# Mutating a minibinder against an HxlR-type protein

The target is an HTH hxlR-type domain-containing protein from Actinomycetes.

Target sequence: MSATEPLGADCHVRLGADLIRHTWDAVVLTVLRSGPARRGDLIARIGGVSDKVVHQSLERLRAHGLVVRSSPRGRYELTAVGSSFAGGPLLALARWAEEHRDDLHAAGGPA

Starting binder sequence: SDPEPKELQEGLEQYERALAEILADGRLSGDARETIQRLYDAYQKYQRFLRREKAKGSATPIQKEVISTLRAVGMMKYMLAVAEVRRAAAQ

Co-folded model of the target and the binder:
Amino acid sequence: MSATEPLGADCHVRLGADLIRHTWDAVVLTVLRSGPARRGDLIARIGGVSDKVVHQSLERLRAHGLVVRSSPRGRYELTAVGSSFAGGPLLALARWAEEHRDDLHAAGGPA
Amino acid sequence: SDPEPKELQEGLEQYERALAEILADGRLSGDARETIQRLYDAYQKYQRFLRREKAKGSATPIQKEVISTLRAVGMMKYMLAVAEVRRAAAQ
Repeated sequence: MSATEPLGADCHVRLGADLIRHTWDAVVLTVLRSGPARRGDLIARIGGVSDKVVHQSLERLRAHGLVVRSSPRGRYELTAVGSSFAGGPLLALARWAEEHRDDLHAAGGPA
Repeated sequence: SDPEPKELQEGLEQYERALAEILADGRLSGDARETIQRLYDAYQKYQRFLRREKAKGSATPIQKEVISTLRAVGMMKYMLAVAEVRRAAAQ
């Protein structure tokens, strides 16, 4: 590790690793970057995802301290740490993956 | 005639094929295999949803962000799965 992370390296590295395990957690964080939303709004905006999947994702993200349920009416929003993760490393990962899309094919064609 | 639907489908198809290929590798097992299987299933479900939305119009800006995020997770998990297979082969 070359430098001190603004987010506290050990704790946030573990949280980041947990999000890699659950595909929809990253998606929910991404959508919440646009502002607070109720669970029904998340389901509608994402599309093609069940209520159970979004509910379970929100529960995990709350347990990790990345999302809070705010009033009124059960809206969810990113915590400061959640916003930093979603707008920093997660967005950077998405940009990196887009830039290296062709490398996926090259890596899949071994000798 | 809409310019966006083809790009949307191609963005996920590439990763879906890569996931299918690593799932066919008998050296991938345990938690790593389960993780890739769940991602593959999520990709298939979301692609079916997107095909239905093509009949209604192009993807919304938020859905494009979802696709971008699914690709990011897919690239990372695929690379971890390849590393696992290579580690097993080196033993």

Every complex described here is a model, and every binding outcome is predicted from those models rather than measured.

## The Ile20 patch and the glycine loop

The first candidate changes lysine 77 to valine in the binder's third helix, where the lysine only grazes the target's Ile20 and Arg21. It comes out behind in the prediction, so the starting design stays as the baseline. Val77 rests against Ile20, but binder Asp31 loses its salt bridge to Arg21, which may cost more than the new nonpolar contact returns.

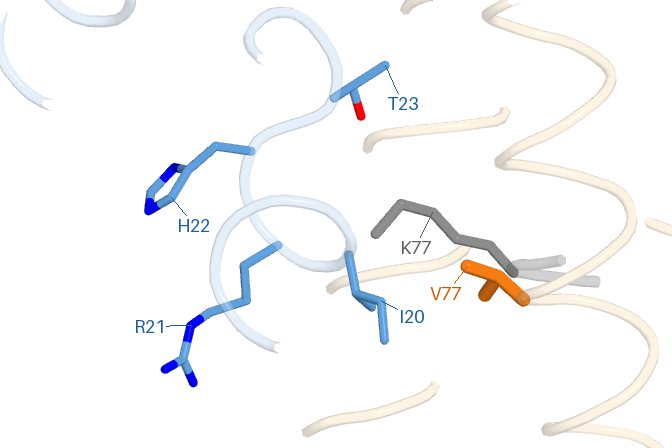
Lysine 77 (gray) to valine (orange), with target Ile20, Arg21, His22 and Thr23 in blue. Throughout, dashed lines are the polar contacts of just the one model drawn; the text goes by what most predictions agree on, which may be fewer bonds.

The next candidate pairs phenylalanine 49 to tryptophan with serine 68 to alanine. Phe49, in helix 2, lies against the target loop at Gly47 and Gly48, while Ser68, in helix 3, brushes target Ala94. Predicted affinity is far lower, and the model finds no reliable binding position. The larger ring may fit poorly against the loop backbone, though either mutation could be responsible.

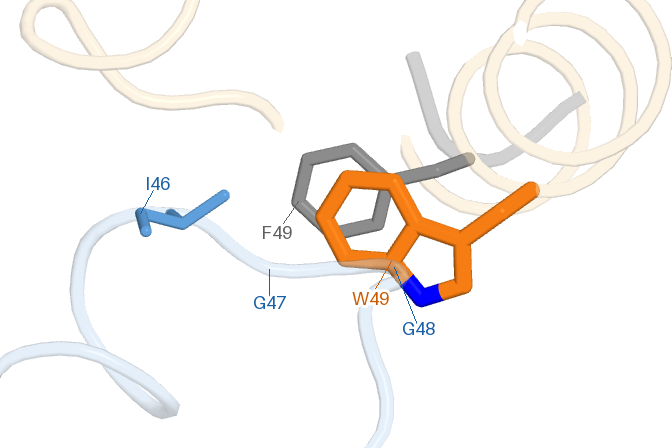
Phenylalanine 49 to tryptophan, beside target Ile46, Gly47 and Gly48.

## The target's C-terminal stretch

In helix 1, tyrosine 15 to tryptophan replaces a ring that sits against target Leu104. This candidate comes out ahead in the prediction and becomes the baseline. Trp15 itself only skims target Arg101 and Leu104. Elsewhere, binder Arg71 settles against Arg101, and binder Gln14 loses its hydrogen bond to target His105. The benefit may come from a shift in the surrounding interface, since the tryptophan's own contacts do not explain it.

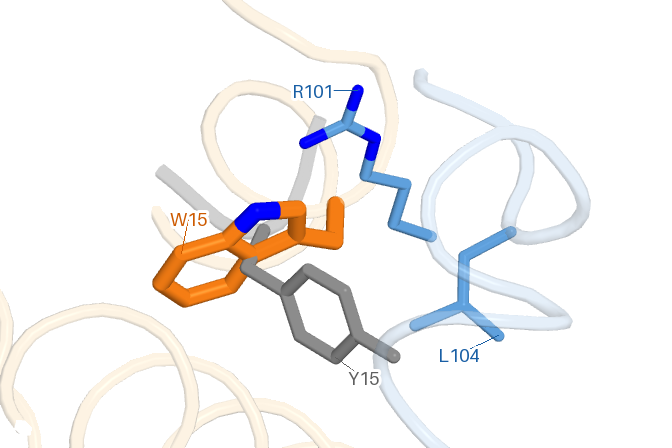
Tyrosine 15 to tryptophan near target Arg101 and Leu104, with the old binder laid onto the new pose.

With Trp15 carried forward, glutamate 13 to arginine is combined with alanine 18 to tyrosine. Glu13, in a loop, lightly touches target Arg101, and Ala18, in helix 1, just reaches target His105 and Ala106. The pair is computed to be strongly unfavorable. Arg13 holds no lasting contact, while Tyr18 lies along target Gly108, Gly109 and Pro110. Charge reversal near Arg101 and extra bulk beside the target's tail are both plausible causes.

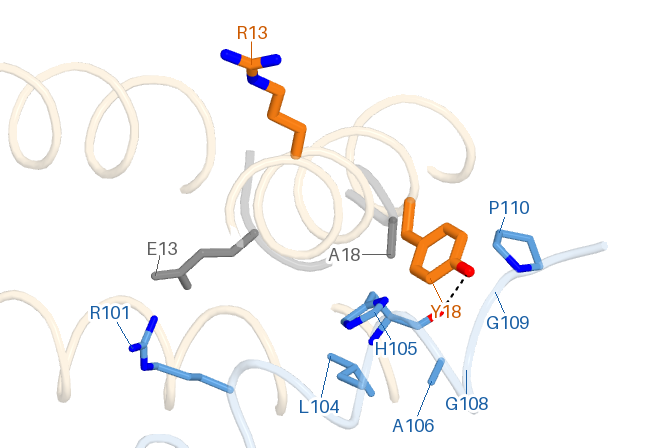
Alanine 18 to tyrosine and glutamate 13 to arginine, with target Arg101, His105, Ala106 and Gly108 through Pro110.

## The Trp24 face and the Glu98 edge

Tyrosine 46 to leucine alters a helix 2 residue that nestles against target Trp24 and Ile46 and hydrogen bonds to the Ile46 backbone. On this mutation alone, predicted affinity is much lower. The binder no longer docks convincingly, probably because leucine supplies neither the broad aromatic surface nor the hydroxyl group of tyrosine.

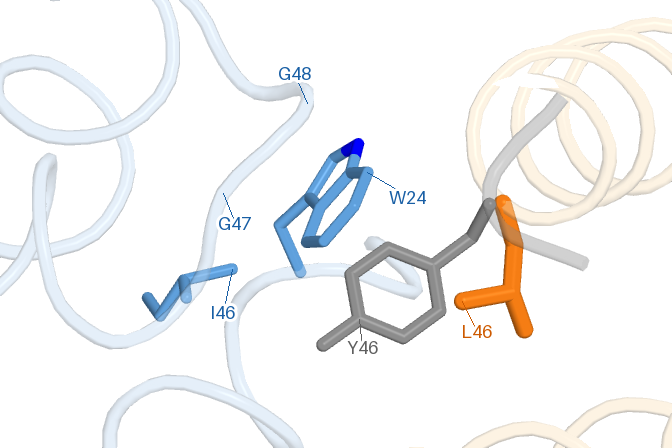
Tyrosine 46 to leucine, among target Trp24, Ile46, Gly47 and Gly48.

Another candidate carries glutamate 7 to asparagine and arginine 71 to isoleucine. Glu7 is a loop residue without a regular target partner. Arg71, in helix 3, forms a salt bridge with target Glu98 and lies against target Arg101 despite their like charges. The candidate comes out far behind in the prediction. Asn7 gains a backbone hydrogen bond to Arg101, but Ile71 merely grazes target Ala97. The lost salt bridge is a likely contributor.

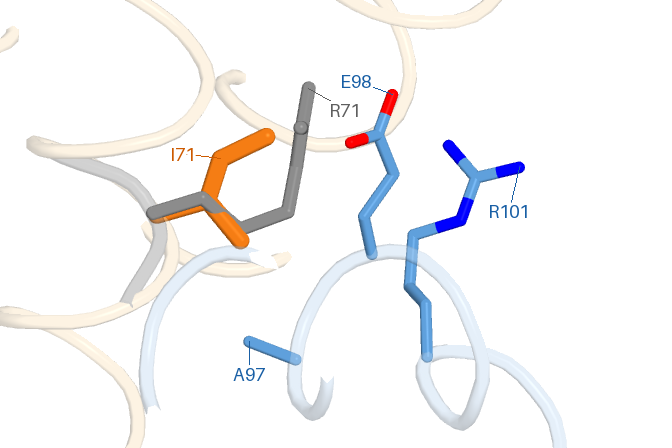
Arginine 71 to isoleucine, facing target Ala97, Glu98 and Arg101.

Valine 66 to methionine and leucine 70 to isoleucine come together in helix 3. Val66 contacts target Val27 and Ile46, and Leu70 contacts target Trp24 and Val27. The combination is computed to be highly unfavorable, and the modeled placement becomes uncertain. Both replacements are hydrophobic, which suggests that this surface is also sensitive to side-chain length or branching.

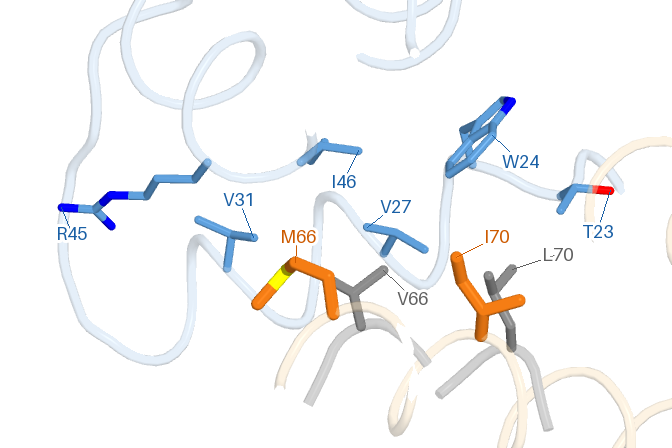
Valine 66 to methionine and leucine 70 to isoleucine, around target Trp24, Val27, Val31 and Ile46.

## The rim and the Leu93 patch

Arginine 17 to asparagine changes a helix 1 residue with no persistent target contact. Predicted affinity is about the same, and the baseline keeps its arginine. Asn17 does not engage the target either, consistent with a position outside the interface.

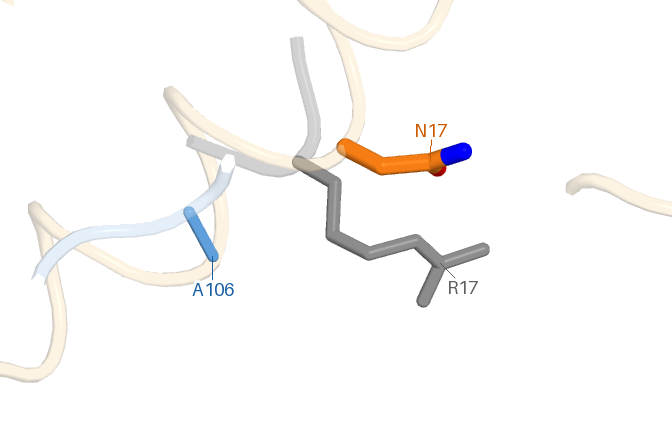
Arginine 17 to asparagine, shown with target Ala106.

In helix 3, threonine 69 to tyrosine accompanies alanine 72 to phenylalanine. Thr69 sits on target Ala26 and Val27 and hydrogen bonds to Thr30, while Ala72 tucks against target Leu93 and Ala94. The prediction puts this candidate far behind, without a dependable bound arrangement. Aromatic rings probably need more room than these small residues occupy, and could hold the helix away from the target.

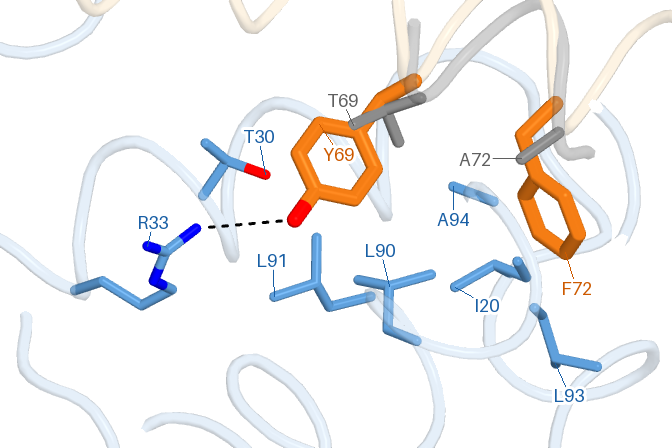
Threonine 69 to tyrosine and alanine 72 to phenylalanine, near target Thr30, Arg33, Leu93 and Ala94.

Valine 66 to phenylalanine is tried with alanine 72 to glutamate, altering the residues that meet target Val27 and Ile46, and Leu93 and Ala94, respectively. Predicted affinity is sharply lower. No well-defined complex emerges. The ring may crowd its site, and the glutamate would bring a charge onto a nonpolar patch, where shedding water is costly.

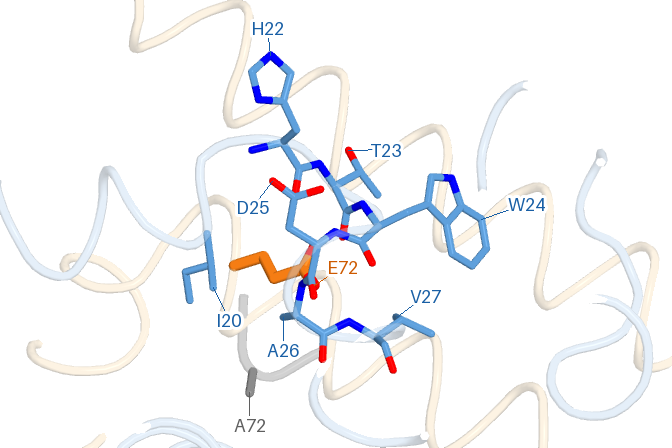
Alanine 72 to glutamate, with the variant laid onto the earlier design's pose and target Ile20 and His22 through Val27 drawn.

Near the end of helix 3, arginine 86 to serine shortens a side chain that only brushes target Gly109. The mutation is computed to be unfavorable. Ser86 has no stable target contact, but so small a loss hardly explains the result. A longer-range effect of the arginine's charge is one possibility.

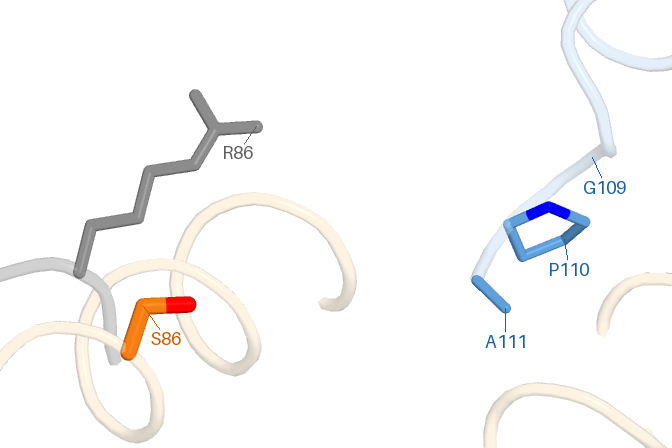
Arginine 86 to serine, with target Gly109, Pro110 and Ala111.

The next candidate joins leucine 70 to histidine with alanine 72 to leucine. In the baseline, Leu70 rests on target Trp24 and Val27, and Ala72 on Leu93 and Ala94. It comes out far behind in the prediction and cannot be placed with confidence. Histidine may be too polar for its site. Every replacement for Ala72 so far is larger, which fits a tight space, although each comes with a second mutation.

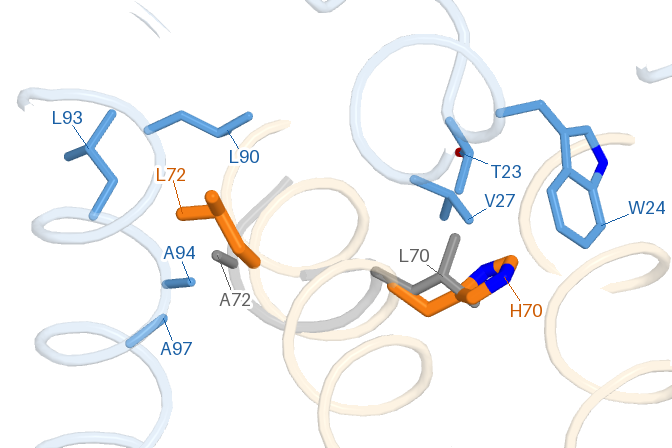
Alanine 72 to leucine and leucine 70 to histidine, against target Trp24, Val27, Leu93 and Ala94.

## Salt bridges and flanking loops

Arginine 17 to glutamate is paired with arginine 71 to glycine. Arg17 has no settled partner, whereas Arg71 bridges to target Glu98 and leans on Arg101. Together they are computed to be very unfavorable. Neither new residue keeps hold of the target, though binder Gln14 gains a hydrogen bond to Arg101. Glycine removes the salt bridge and may loosen helix 3, making it the likelier cause, but the tolerated asparagine at position 17 does not rule out a penalty for glutamate.

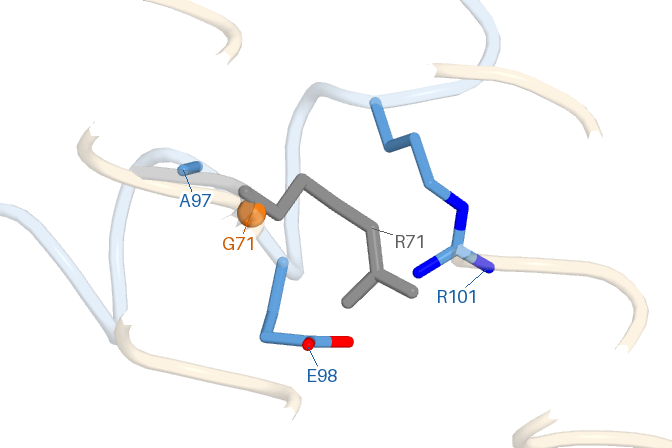
Arginine 71 to glycine, opposite target Ala97, Glu98 and Arg101.

Phenylalanine 49 to threonine and arginine 86 to tyrosine change the ring over target Gly47 and Gly48 and the light contact with Gly109. Predicted affinity is much lower, with no trustworthy docking geometry. Glycines leave backbone exposed for a flat ring to cover. Considered alongside the tryptophan candidate, this suggests that phenylalanine has a suitable size, though position 49 is never changed alone.

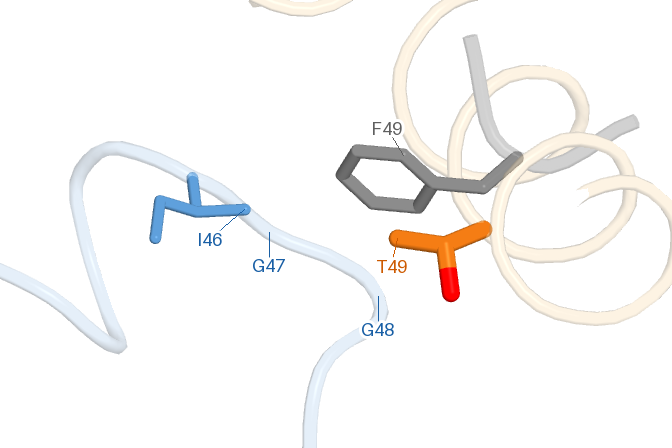
Phenylalanine 49 to threonine, next to target Ile46, Gly47 and Gly48.

Alanine 18 to glutamate comes with arginine 71 to glycine. Ala18 skims target His105 and Ala106, and Arg71 engages Glu98 and Arg101. In the prediction, this candidate falls far behind the baseline, and its binding position is unresolved. Loss of the Glu98 salt bridge is again a plausible cause, possibly compounded by the larger, charged residue at position 18.

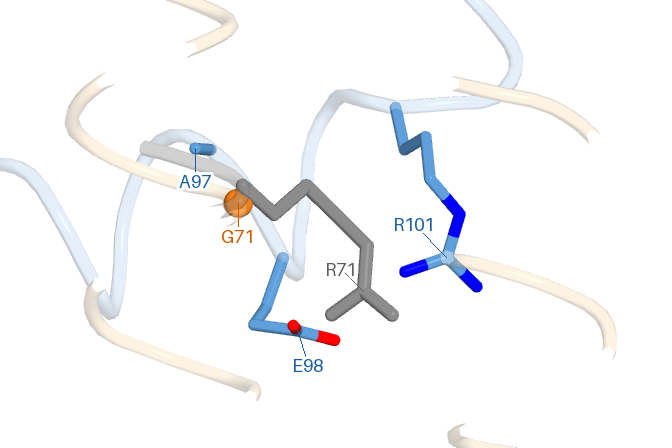
Arginine 71 to glycine, with target Ala97, Glu98 and Arg101 alongside.

Alanine 18 to threonine is combined with glutamate 65 to leucine. Ala18 lies at the fringe of target His105 and Ala106, while Glu65, in helix 3, forms a salt bridge with target Arg33. The result is computed to be strongly unfavorable. Thr18 presses against His105 and hydrogen bonds to it, and Leu65 meets target Thr30. However, the salt bridge is gone, and binder Met75 loses its packing with target Trp96. These losses probably outweigh the new contacts.

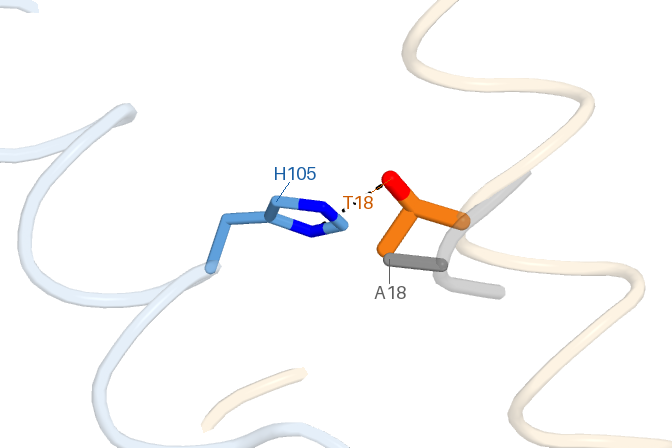
Alanine 18 to threonine beside target His105, with the old binder laid onto the new pose.

## The Trp96 helix

Leucine 12 to aspartate is tried together with methionine 79 to leucine. Leu12 sits in a loop without a consistent target contact, and Met79, in helix 3, rests against target Trp96. Predicted affinity is higher, and both mutations enter the baseline. Asp12 still has no regular partner, while Leu79 keeps the Trp96 contact. The less flexible leucine may fit the ring at a lower entropic cost, or aspartate may suit the loop better; the contacts do not distinguish these explanations.

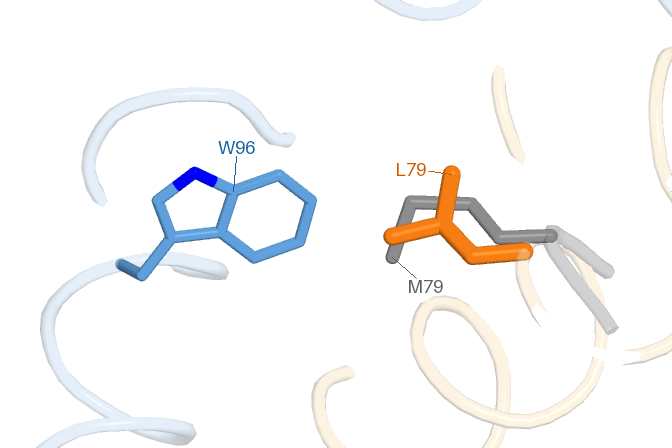
Methionine 79 to leucine, against target Trp96.

On this baseline, serine 68 to tyrosine enlarges a helix 3 residue that lightly touches target Ala94 and Glu98. The candidate comes out behind in the prediction and is not kept. Tyr68 lies against Glu98, but binder Glu65 loses its packing with target Thr30, suggesting that the ring disturbs how the helix sits.

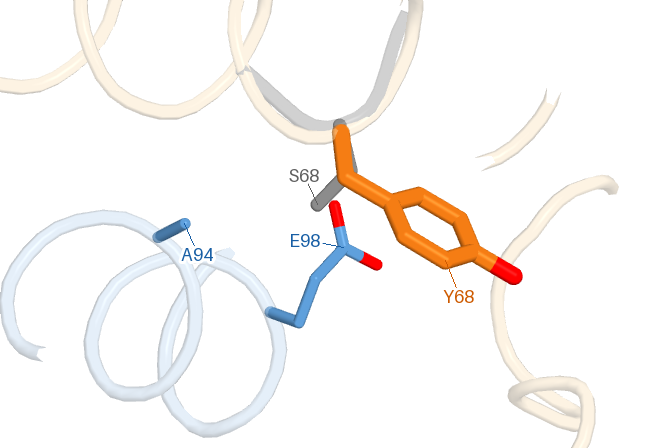
Serine 68 to tyrosine, near target Ala94 and Glu98.

## The whole interface

The best design carries leucine 12 to aspartate, tyrosine 15 to tryptophan and methionine 79 to leucine. Its predicted affinity is far higher than that of the starting binder, and its interface is modeled with confidence.

Final binder sequence: SDPEPKELQEGDEQWERALAEILADGRLSGDARETIQRLYDAYQKYQRFLRREKAKGSATPIQKEVISTLRAVGMMKYLLAVAEVRRAAAQ

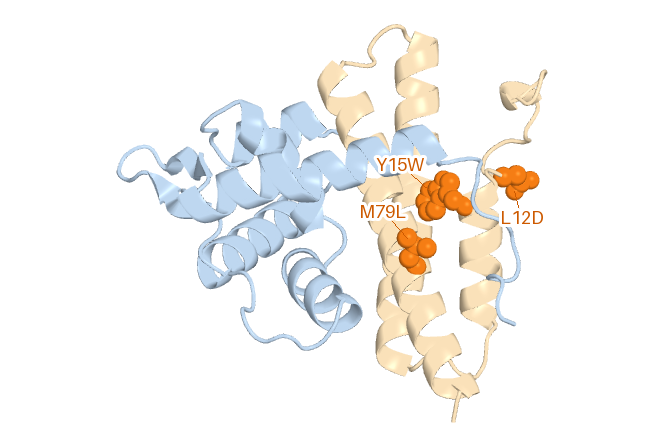
The final complex, with the target pale blue, the binder pale orange and the side chains that differ from the start as orange spheres.

The predictions favor a closely fitted, largely nonpolar face built from binder helices 2 and 3. The clearest requirement is Tyr46, whose ring meets target Trp24 and Ile46 and which hydrogen bonds to the Ile46 backbone. Paired mutations suggest keeping Phe49 over the glycine loop, aliphatic Val66 and Leu70 around target Val27, a compact hydrogen-bonding Thr69 at target Thr30, and a small Ala72 against target Leu93 and Ala94. Binder Met75, Met76 and Leu79 extend this face across target Ile20, Leu93 and Trp96.

Around that core, the predictions favor complementary charges: binder Asp31 with target Arg21, Glu65 with Arg33, and Arg71 with Glu98. They also prefer tryptophan at binder position 15, Asp12 and Leu79 taken together, and retention of Lys77 and Arg86. They argue against bulk at position 68 and, less directly, at 18, 66, 69 and 72, and against giving up a salt bridge for an extra nonpolar contact.